A proline on a loop, just ahead of a short strand and close to a helix, marked the site studied here on a bacterial dinitrogenase iron-molybdenum cofactor biosynthesis domain-containing protein. The binder was a 118-residue nanobody. Every structure and binding outcome below was predicted by a model, and none was measured at the bench.

Target sequence: MAQQKIAFVTDDGSTISAHFGRAMYYEICTLDGPTVVSRERVPKAGHHSQGQHGHAEEHHHGHGHDHGSMISPISDCAVLVARGMGMGAHNALRAMGITPILADDQTIDAALEKYLAGSLATNERRLHDHGPGHNHRN

Starting nanobody: EVQLQASGGGLVQPGGSLRLSCAASGITFSTYINSWYRQAPGKQREVVATIFRSGGTQYQDSVEGRFTISRDMAKNTVYLQMNSLKPEDTAVYFCNAASLSNVSDQYWGQGTQVTVSS

Modelled complex:
């Protein structure tokens, strides 16, 4: 019986972050067919960055080079959902075999239902050339 | 107390039809995803059809085009219309209601037997 895992970036366990790199947590959902059999909130390493960065380093950061440690907690997930992401993070996820989806939905539940129904699609306008906060558009 | 009451099974010849019903009390289906599962002897339980809160539906490949899941919110009831039945559809059928946000908020009906045999 194969179960799939799908992760969402979030600060509150309910809404999907618009900023993969700044988000504080992953919400990892384990799926069995159309049902969610567990949900687990896991701290996201490297949430320092621009986001959480210290700075004092507290609000700088970059860690483009640090995507591996940021992504390792979801290495067994098939999919990562965010509402915004930089190209570097997107490339790093794909290199680890994780499919990034850039959703328009604000809540985890709305996006998760679309995923289960096979209708969750990426809005490519949410992929940024140089990472969150580097603006070519919103 | 939440209860899901499944009914409508029976013995039918190949090519026949049955309609399963699953009525709920103690919850309102509108906030749940509803599915029908089946389990044949010696096999794992498998999902057959799902209806999402949006009304969208999804089917196991072996039943698509023959089975239709639907629900009536006024009656708090989910249905499975099964047409063109085959011996391979013989199983106990279970209805399910599950919450996306609260994993412990999931309910199963008792099974109803469907037997397709000449």
């Amino acid at each position: 019986m194969a179960q799939q895992k799908i992760a969402f970036v979030t600060d509150d366990g309910s809404t999907i972050s618009a900023h993969f790199g700044r988000a504080m947590y992953y919400e990892i959902c384990t799926l069995d067919g159309p049902t969610v059999v567990s949900r687990e909130r896991v701290p996201k390493a490297g949430h320092h960055s621009q986001g959480q960065h210290g700075h004092a380093e507290e609000h700088h950061h970059g860690h483009g080079h640090d995507h591996g440690s940021m992504i390792s907690p979801i290495s067994d997930c098939a999919v990562l959902v965010a509402r915004g992401m930089g190209m570097g993070a997107h490339n790093a996820l794909r290199a680890m075999g994780i499919t990034p989806i850039l959703a328009d939905d604000q809540t985890i539940d709305a996006a998760l239902e679309k995923y289960l129904a096979g209708s969750l699609a990426t809005n490519e306008r949410r992929l940024h050339d140089h990472g969150p906060g580097h603006n070519h558009r919103n | 107390e939440v209860q899901l009451q499944a009914s409508g099974g029976g013995l039918v010849q190949p090519g026949g039809s049955l309609r399963l019903s699953c009525a709920a009390s103690g919850i309102t289906f509108s906030t749940y995803i509803n599915s029908w599962y089946r389990q044949a002897p010696g096999k794992q339980r498998e999902v057959v059809a799902t209806i999402f809160r949006s009304g969208g539906t999804q089917y196991q490949d072996s039943v698509e085009g023959r089975f239709t899941i639907s629900r009536d919110m006024a009656k708090n009831t989910v249905y499975l219309q099964m047409n063109s039945l085959k011996p391979e559809d013989t199983a106990v059928y279970f209805c399910n209601a599950a919450s996306l946000s609260n994993v412990s908020d999931q309910y199963w009906g008792q099974g109803t037997q469907v037997t397709v045999s000449s």

Residues are numbered sequentially along each chain, not by an antibody scheme. At the start, nanobody residues Y37, V47 and T50 gathered around that proline, target P34. In CDR2, F52, R53 and Q58 faced the target helix at E113, L116 and A117. In CDR3, A98 and V103 lay along the target strand from T35 to R39, while L100 bridged strand and helix. Each variant was made from the best design so far and compared with it, and only improvements were kept.

The first variant, A98V in CDR3, had a negative predicted effect. Alanine had rested against target T35, whereas valine only grazed P34 and T35. The branched side chain added bulk without adding packing, which suggests a poor fit beside the strand.

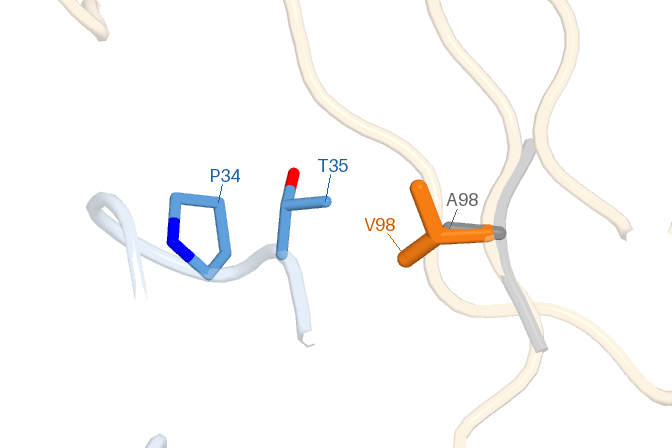
A98V is shown with the old side chain in gray, the new one in orange and target P34 and T35 in blue. Each close-up shows one of several predicted models, with close polar atoms joined by dashes; the text goes by what most predictions agree on, which may be fewer bonds.

For S35A/L100T, the predicted effect was strongly negative. Nanobody S35, in CDR1, had only brushed target P34, but L100 had nestled against D109, L112 and E113 while its backbone hydrogen-bonded to R39. The variant could not be placed reliably on the target. Threonine may be too short and polar to replace leucine, although the two edits were not separated.

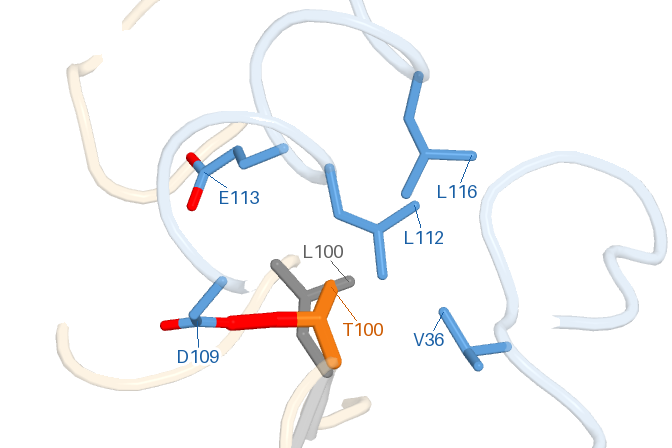
L100T is shown with target V36, D109, L112, E113 and L116.

Two CDR2 edits, T50L/R53K, together had a large negative predicted effect. T50 had sat against target P34, and R53 had held target E113 through a salt bridge, packing and a backbone hydrogen bond. No dependable complex emerged, and this variant alone could not show which edit was responsible.

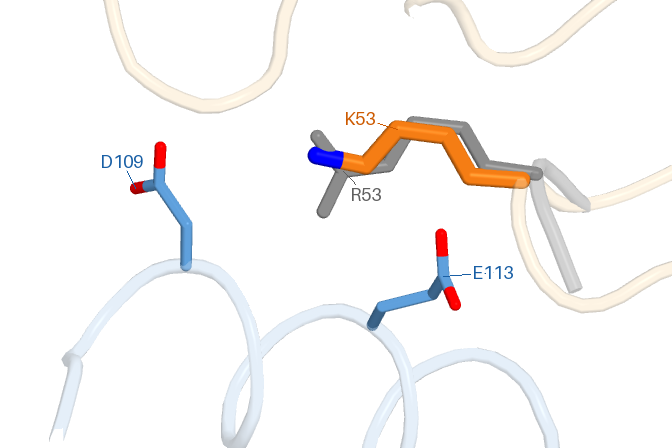
R53K appears beside target D109 and E113.

F52M, also in CDR2, was strongly negative in the prediction. The phenylalanine ring had covered target E113, L116 and A117, and with methionine the binding arrangement became uncertain. A flexible chain probably could not replace that flat surface against the helix.

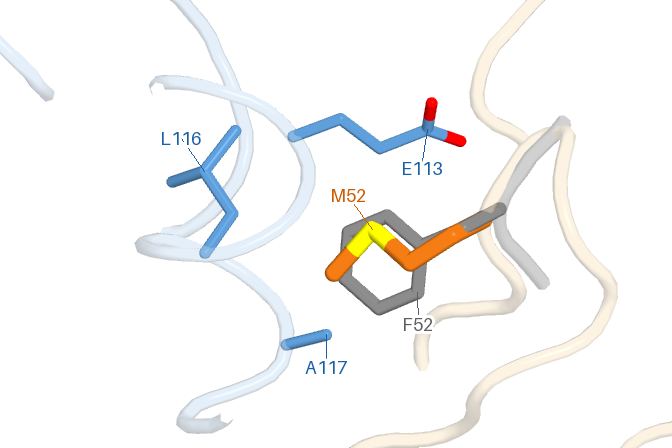
F52M is shown with target E113, L116 and A117.

With T50S/R53K, the predicted effect was about neutral, and the starting design stayed. Serine, lacking threonine's methyl group, only skimmed target P34. Lysine kept the backbone bond and packing with E113 but lost the salt bridge, and nanobody V103 left target R39. Since lysine was tolerated here, T50L was the likelier problem in T50L/R53K, perhaps because it crowded the proline.

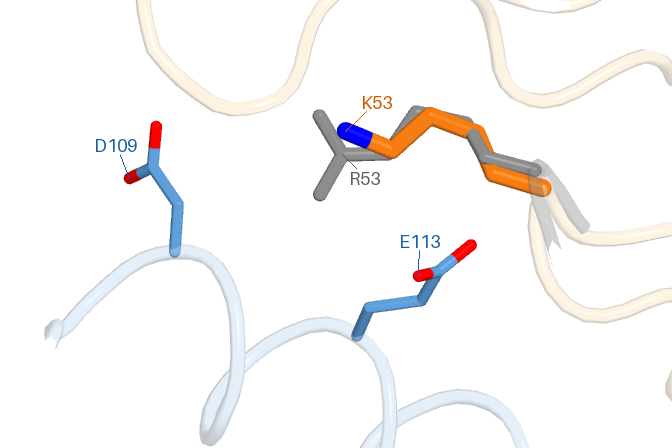
R53K is drawn with target D109 and E113.

Q58W, in CDR2, had a positive predicted effect and became the best design so far. Glutamine had hydrogen-bonded to the backbone of target L116 and touched A117. Tryptophan instead lay against P34, plausibly helped by the way aromatic rings pair with proline. Elsewhere, nanobody S54 gained a backbone hydrogen bond to target E113, L100 reached target V36, and V103 withdrew from target V37 and R39.

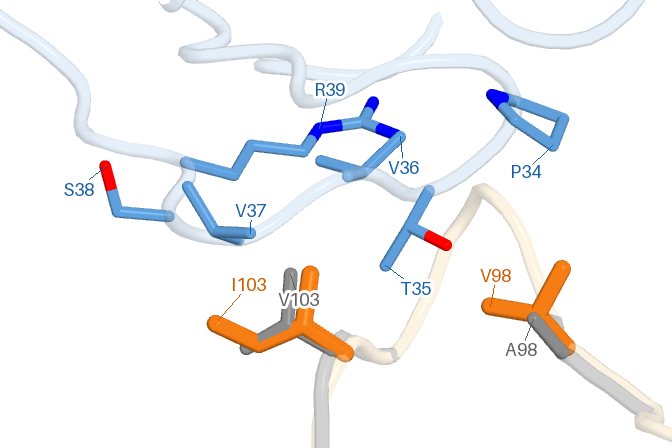
V103I and A98V are shown with target P34 through R39.

Before that tryptophan was introduced, A98V/V103I had been tried on the starting design, with a strongly negative predicted effect. A98 had touched target T35 and V103 had run along V36 to R39, but the variant gave no trustworthy complex. It fell further than A98V alone, suggesting that isoleucine added its own cost along the strand.

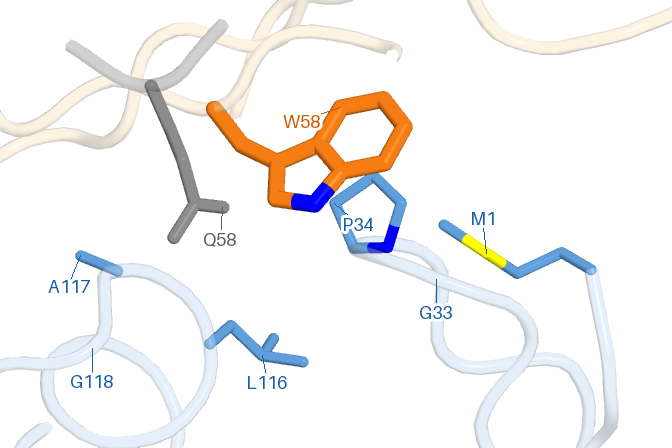
Q58W is shown with target residues including P34, L116 and A117.

On the design carrying W58, the CDR3 edits L100I/S101I had a large negative predicted effect. I100 kept leucine's contacts with target V36, D109, L112 and E113, along with the backbone bond to R39. I101 pressed against D109, where serine had only brushed it and R39. Placing a hydrophobic group against an aspartate may have been costly, but the contacts did not clearly explain the drop.

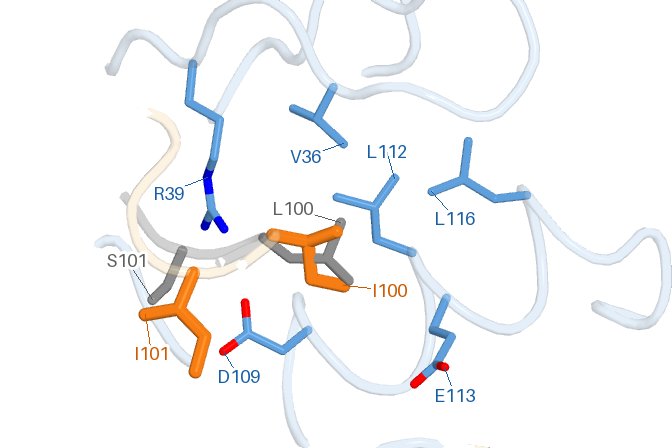
L100I and S101I appear with target V36, R39, D109, L112, E113 and L116.

The predicted effect of F52L was negative. Leucine still met target E113, L116 and A117, although nanobody L100 lost touch with target V36. It seems to have filled the ring's place only partly.

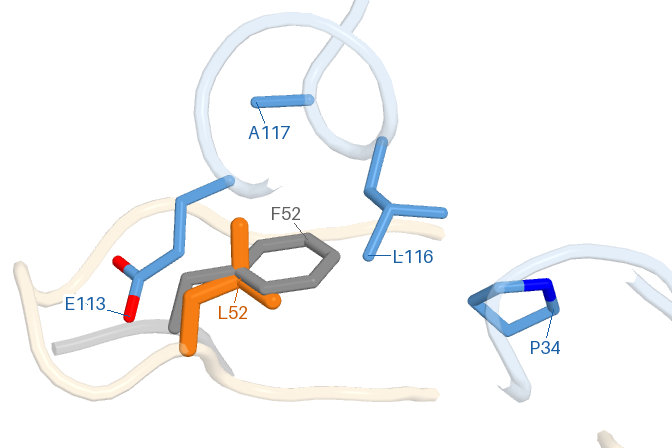
F52L is shown with target P34, E113, L116 and A117.

F52I had a strongly negative predicted effect. In place of the ring's contacts with the helix, there was no reliable arrangement at all. With methionine, leucine and isoleucine all falling short, the position appeared to need aromatic shape as well as hydrophobicity.

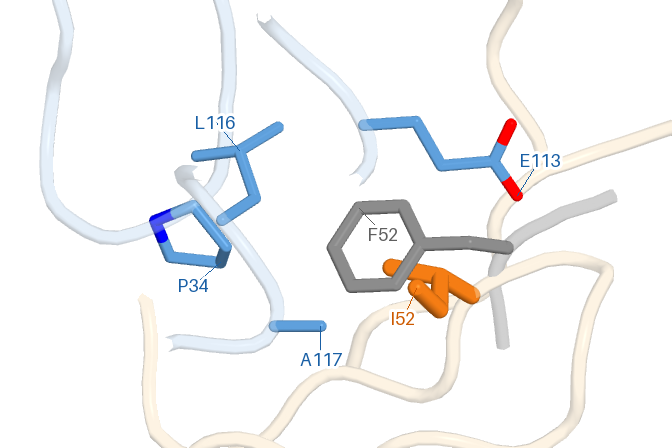
F52I is drawn beside target P34, E113, L116 and A117.

For R53T/T57I in CDR2, the predicted effect was positive, and both edits joined W58 in the best design so far. T53 kept the backbone bond to target E113 and replaced the salt bridge with a hydrogen bond and close packing. Position 57 only grazed target A117 before and after, and nanobody L100 lost contact with E113. A short hydroxyl side chain may suit this glutamate, though neither edit was tested alone.

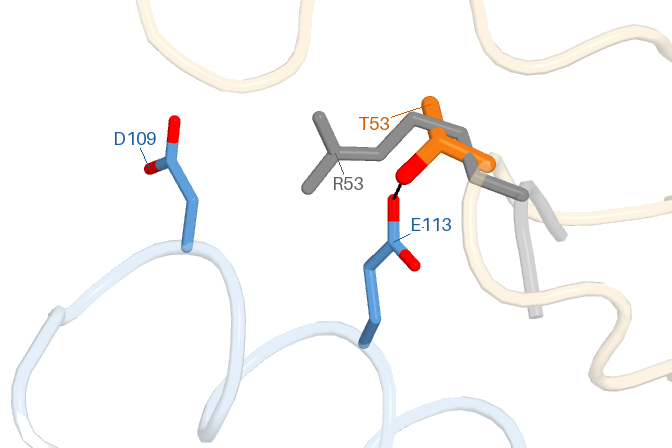
R53T is shown with target D109 and E113.

I33V/A98Q came out roughly neutral in the prediction and was not kept. Nanobody position 33, in CDR1, skimmed target E113 either way. A98 by now had no steady contact, whereas glutamine hydrogen-bonded to the backbone of target V36. L100 traded target D109 for E113, and the changes brought no net gain.

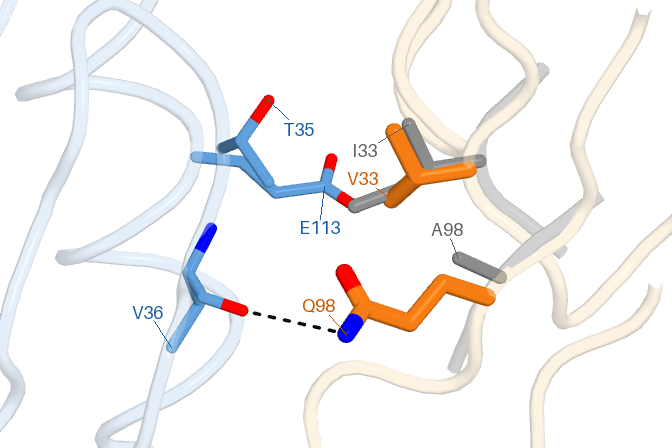
A98Q and I33V appear with target T35, V36 and E113.

T53R/L100Q had a large negative predicted effect. Arginine formed salt bridges with target D109 and E113 in place of threonine's hydrogen bonds. Glutamine bonded to the backbone of D109 but lost leucine's hold on target V36 and R39. Since arginine had been tolerated earlier, the polar residue at position 100 was the likelier main cause.

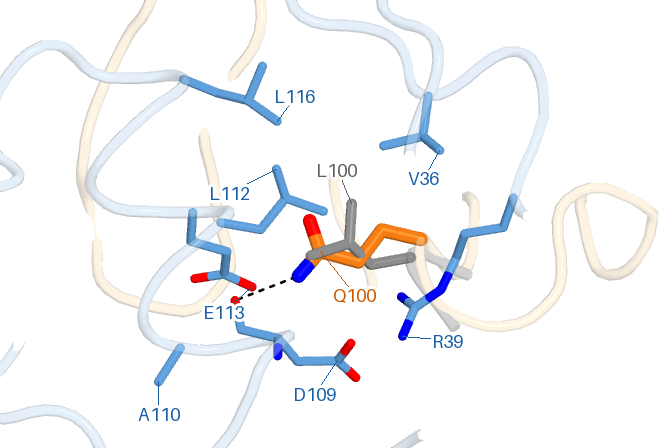
L100Q is shown with target residues including V36, R39, D109 and L112.

With L100M, the predicted effect was essentially neutral, so leucine stayed. Methionine kept the backbone bond to target R39 and the contacts with D109 and L112, exchanging V36 for E113 and L116. A long nonpolar side chain apparently served about as well.

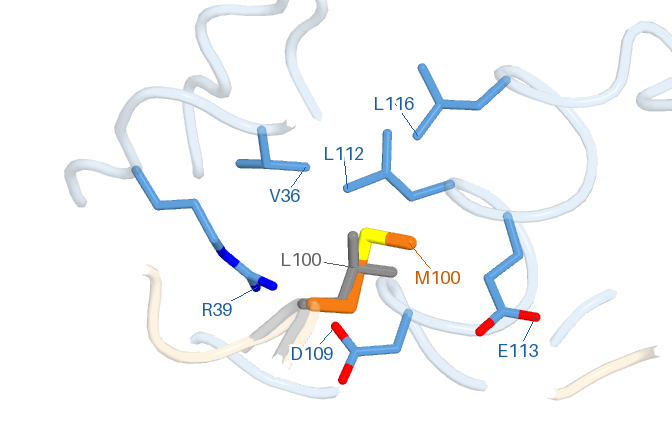
L100M is drawn with target V36, R39, D109, L112, E113 and L116.

For T53Y, the predicted effect was negative. Tyrosine kept the backbone bond and packing with target E113 but lost threonine's side-chain hydrogen bond. Nanobody L100 moved from target V36 and D109 toward E113, suggesting that the bulky ring disturbed the neighboring fit.

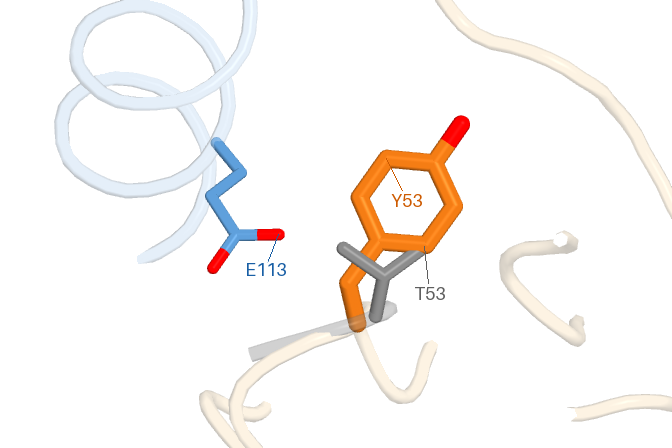
T53Y is shown beside target E113.

A98Q/Q106N, both in CDR3, had a negative predicted effect. Q98 again bonded to the backbone of target V36, and nanobody L100 gained contact with target E113. Position 106 made no steady contact in either form, so the contacts left the decline unexplained.

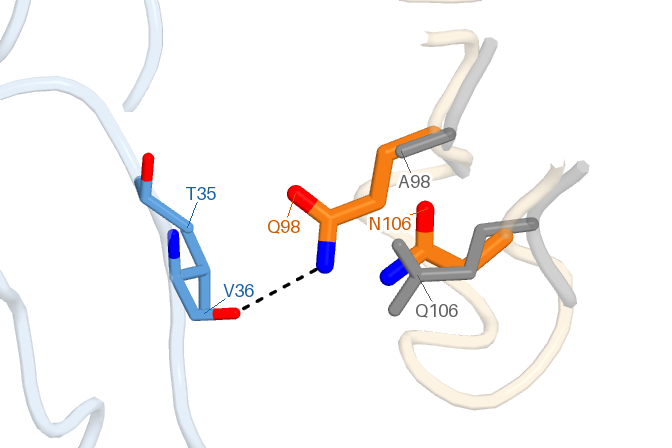
A98Q and Q106N appear with target T35 and V36.

The predicted effect of I33Y/W58I was strongly negative. Nanobody I33 had only brushed target E113, while tyrosine hydrogen-bonded to the backbone of P34 and V36. I58 touched target P34 and A117, but without a ring. Nanobody T53 lost its packing against E113, and L100 shifted from V36 to E113. Either losing tryptophan or accommodating tyrosine could have been responsible.

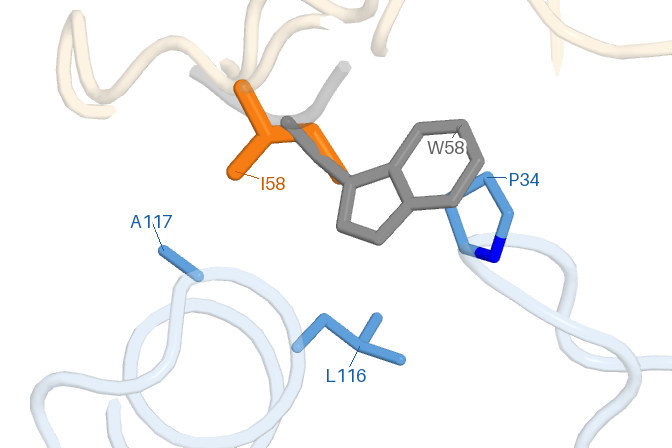
W58I is shown with target P34, L116 and A117.

The best design overall carried R53T/T57I/Q58W. Their combined predicted effect relative to the start was strongly positive, though confidence in the modelled interface was moderate.

Final nanobody: EVQLQASGGGLVQPGGSLRLSCAASGITFSTYINSWYRQAPGKQREVVATIFTSGGIWYQDSVEGRFTISRDMAKNTVYLQMNSLKPEDTAVYFCNAASLSNVSDQYWGQGTQVTVSS

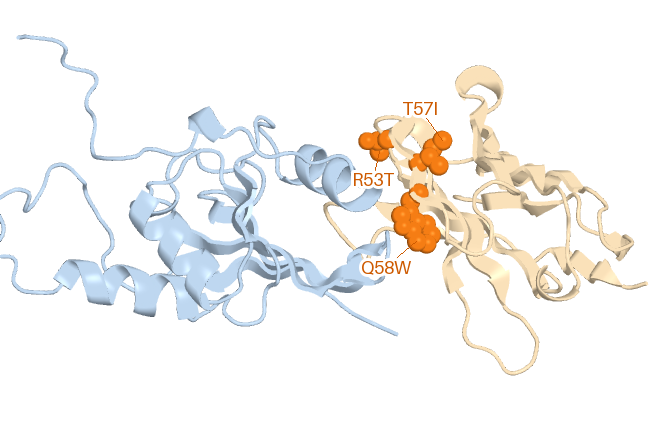
The final complex is shown with the target in pale blue, the nanobody in pale orange and the side chains changed from the start as orange spheres.

The predictions favored a binder that surrounded target P34 with V47, a small residue at position 50 and tryptophan at 58, while framework Y37 hydrogen-bonded to target T35. Against the helix, they favored phenylalanine at 52 and short hydroxyl side chains at 53 and 54, bonded to target E113. Between helix and strand, position 100 did best with leucine or methionine and a backbone bond to target R39, with V103 resting on target V36. They disfavored non-aromatic replacements at 52, tyrosine at 53 and valine at 98. Less certainly, because the edits came in pairs, they also disfavored leucine at 50, isoleucine at 58 or 103, and polar or beta-branched residues at 100. No variant that added a hydrogen bond to the backbone of target V36 improved predicted binding.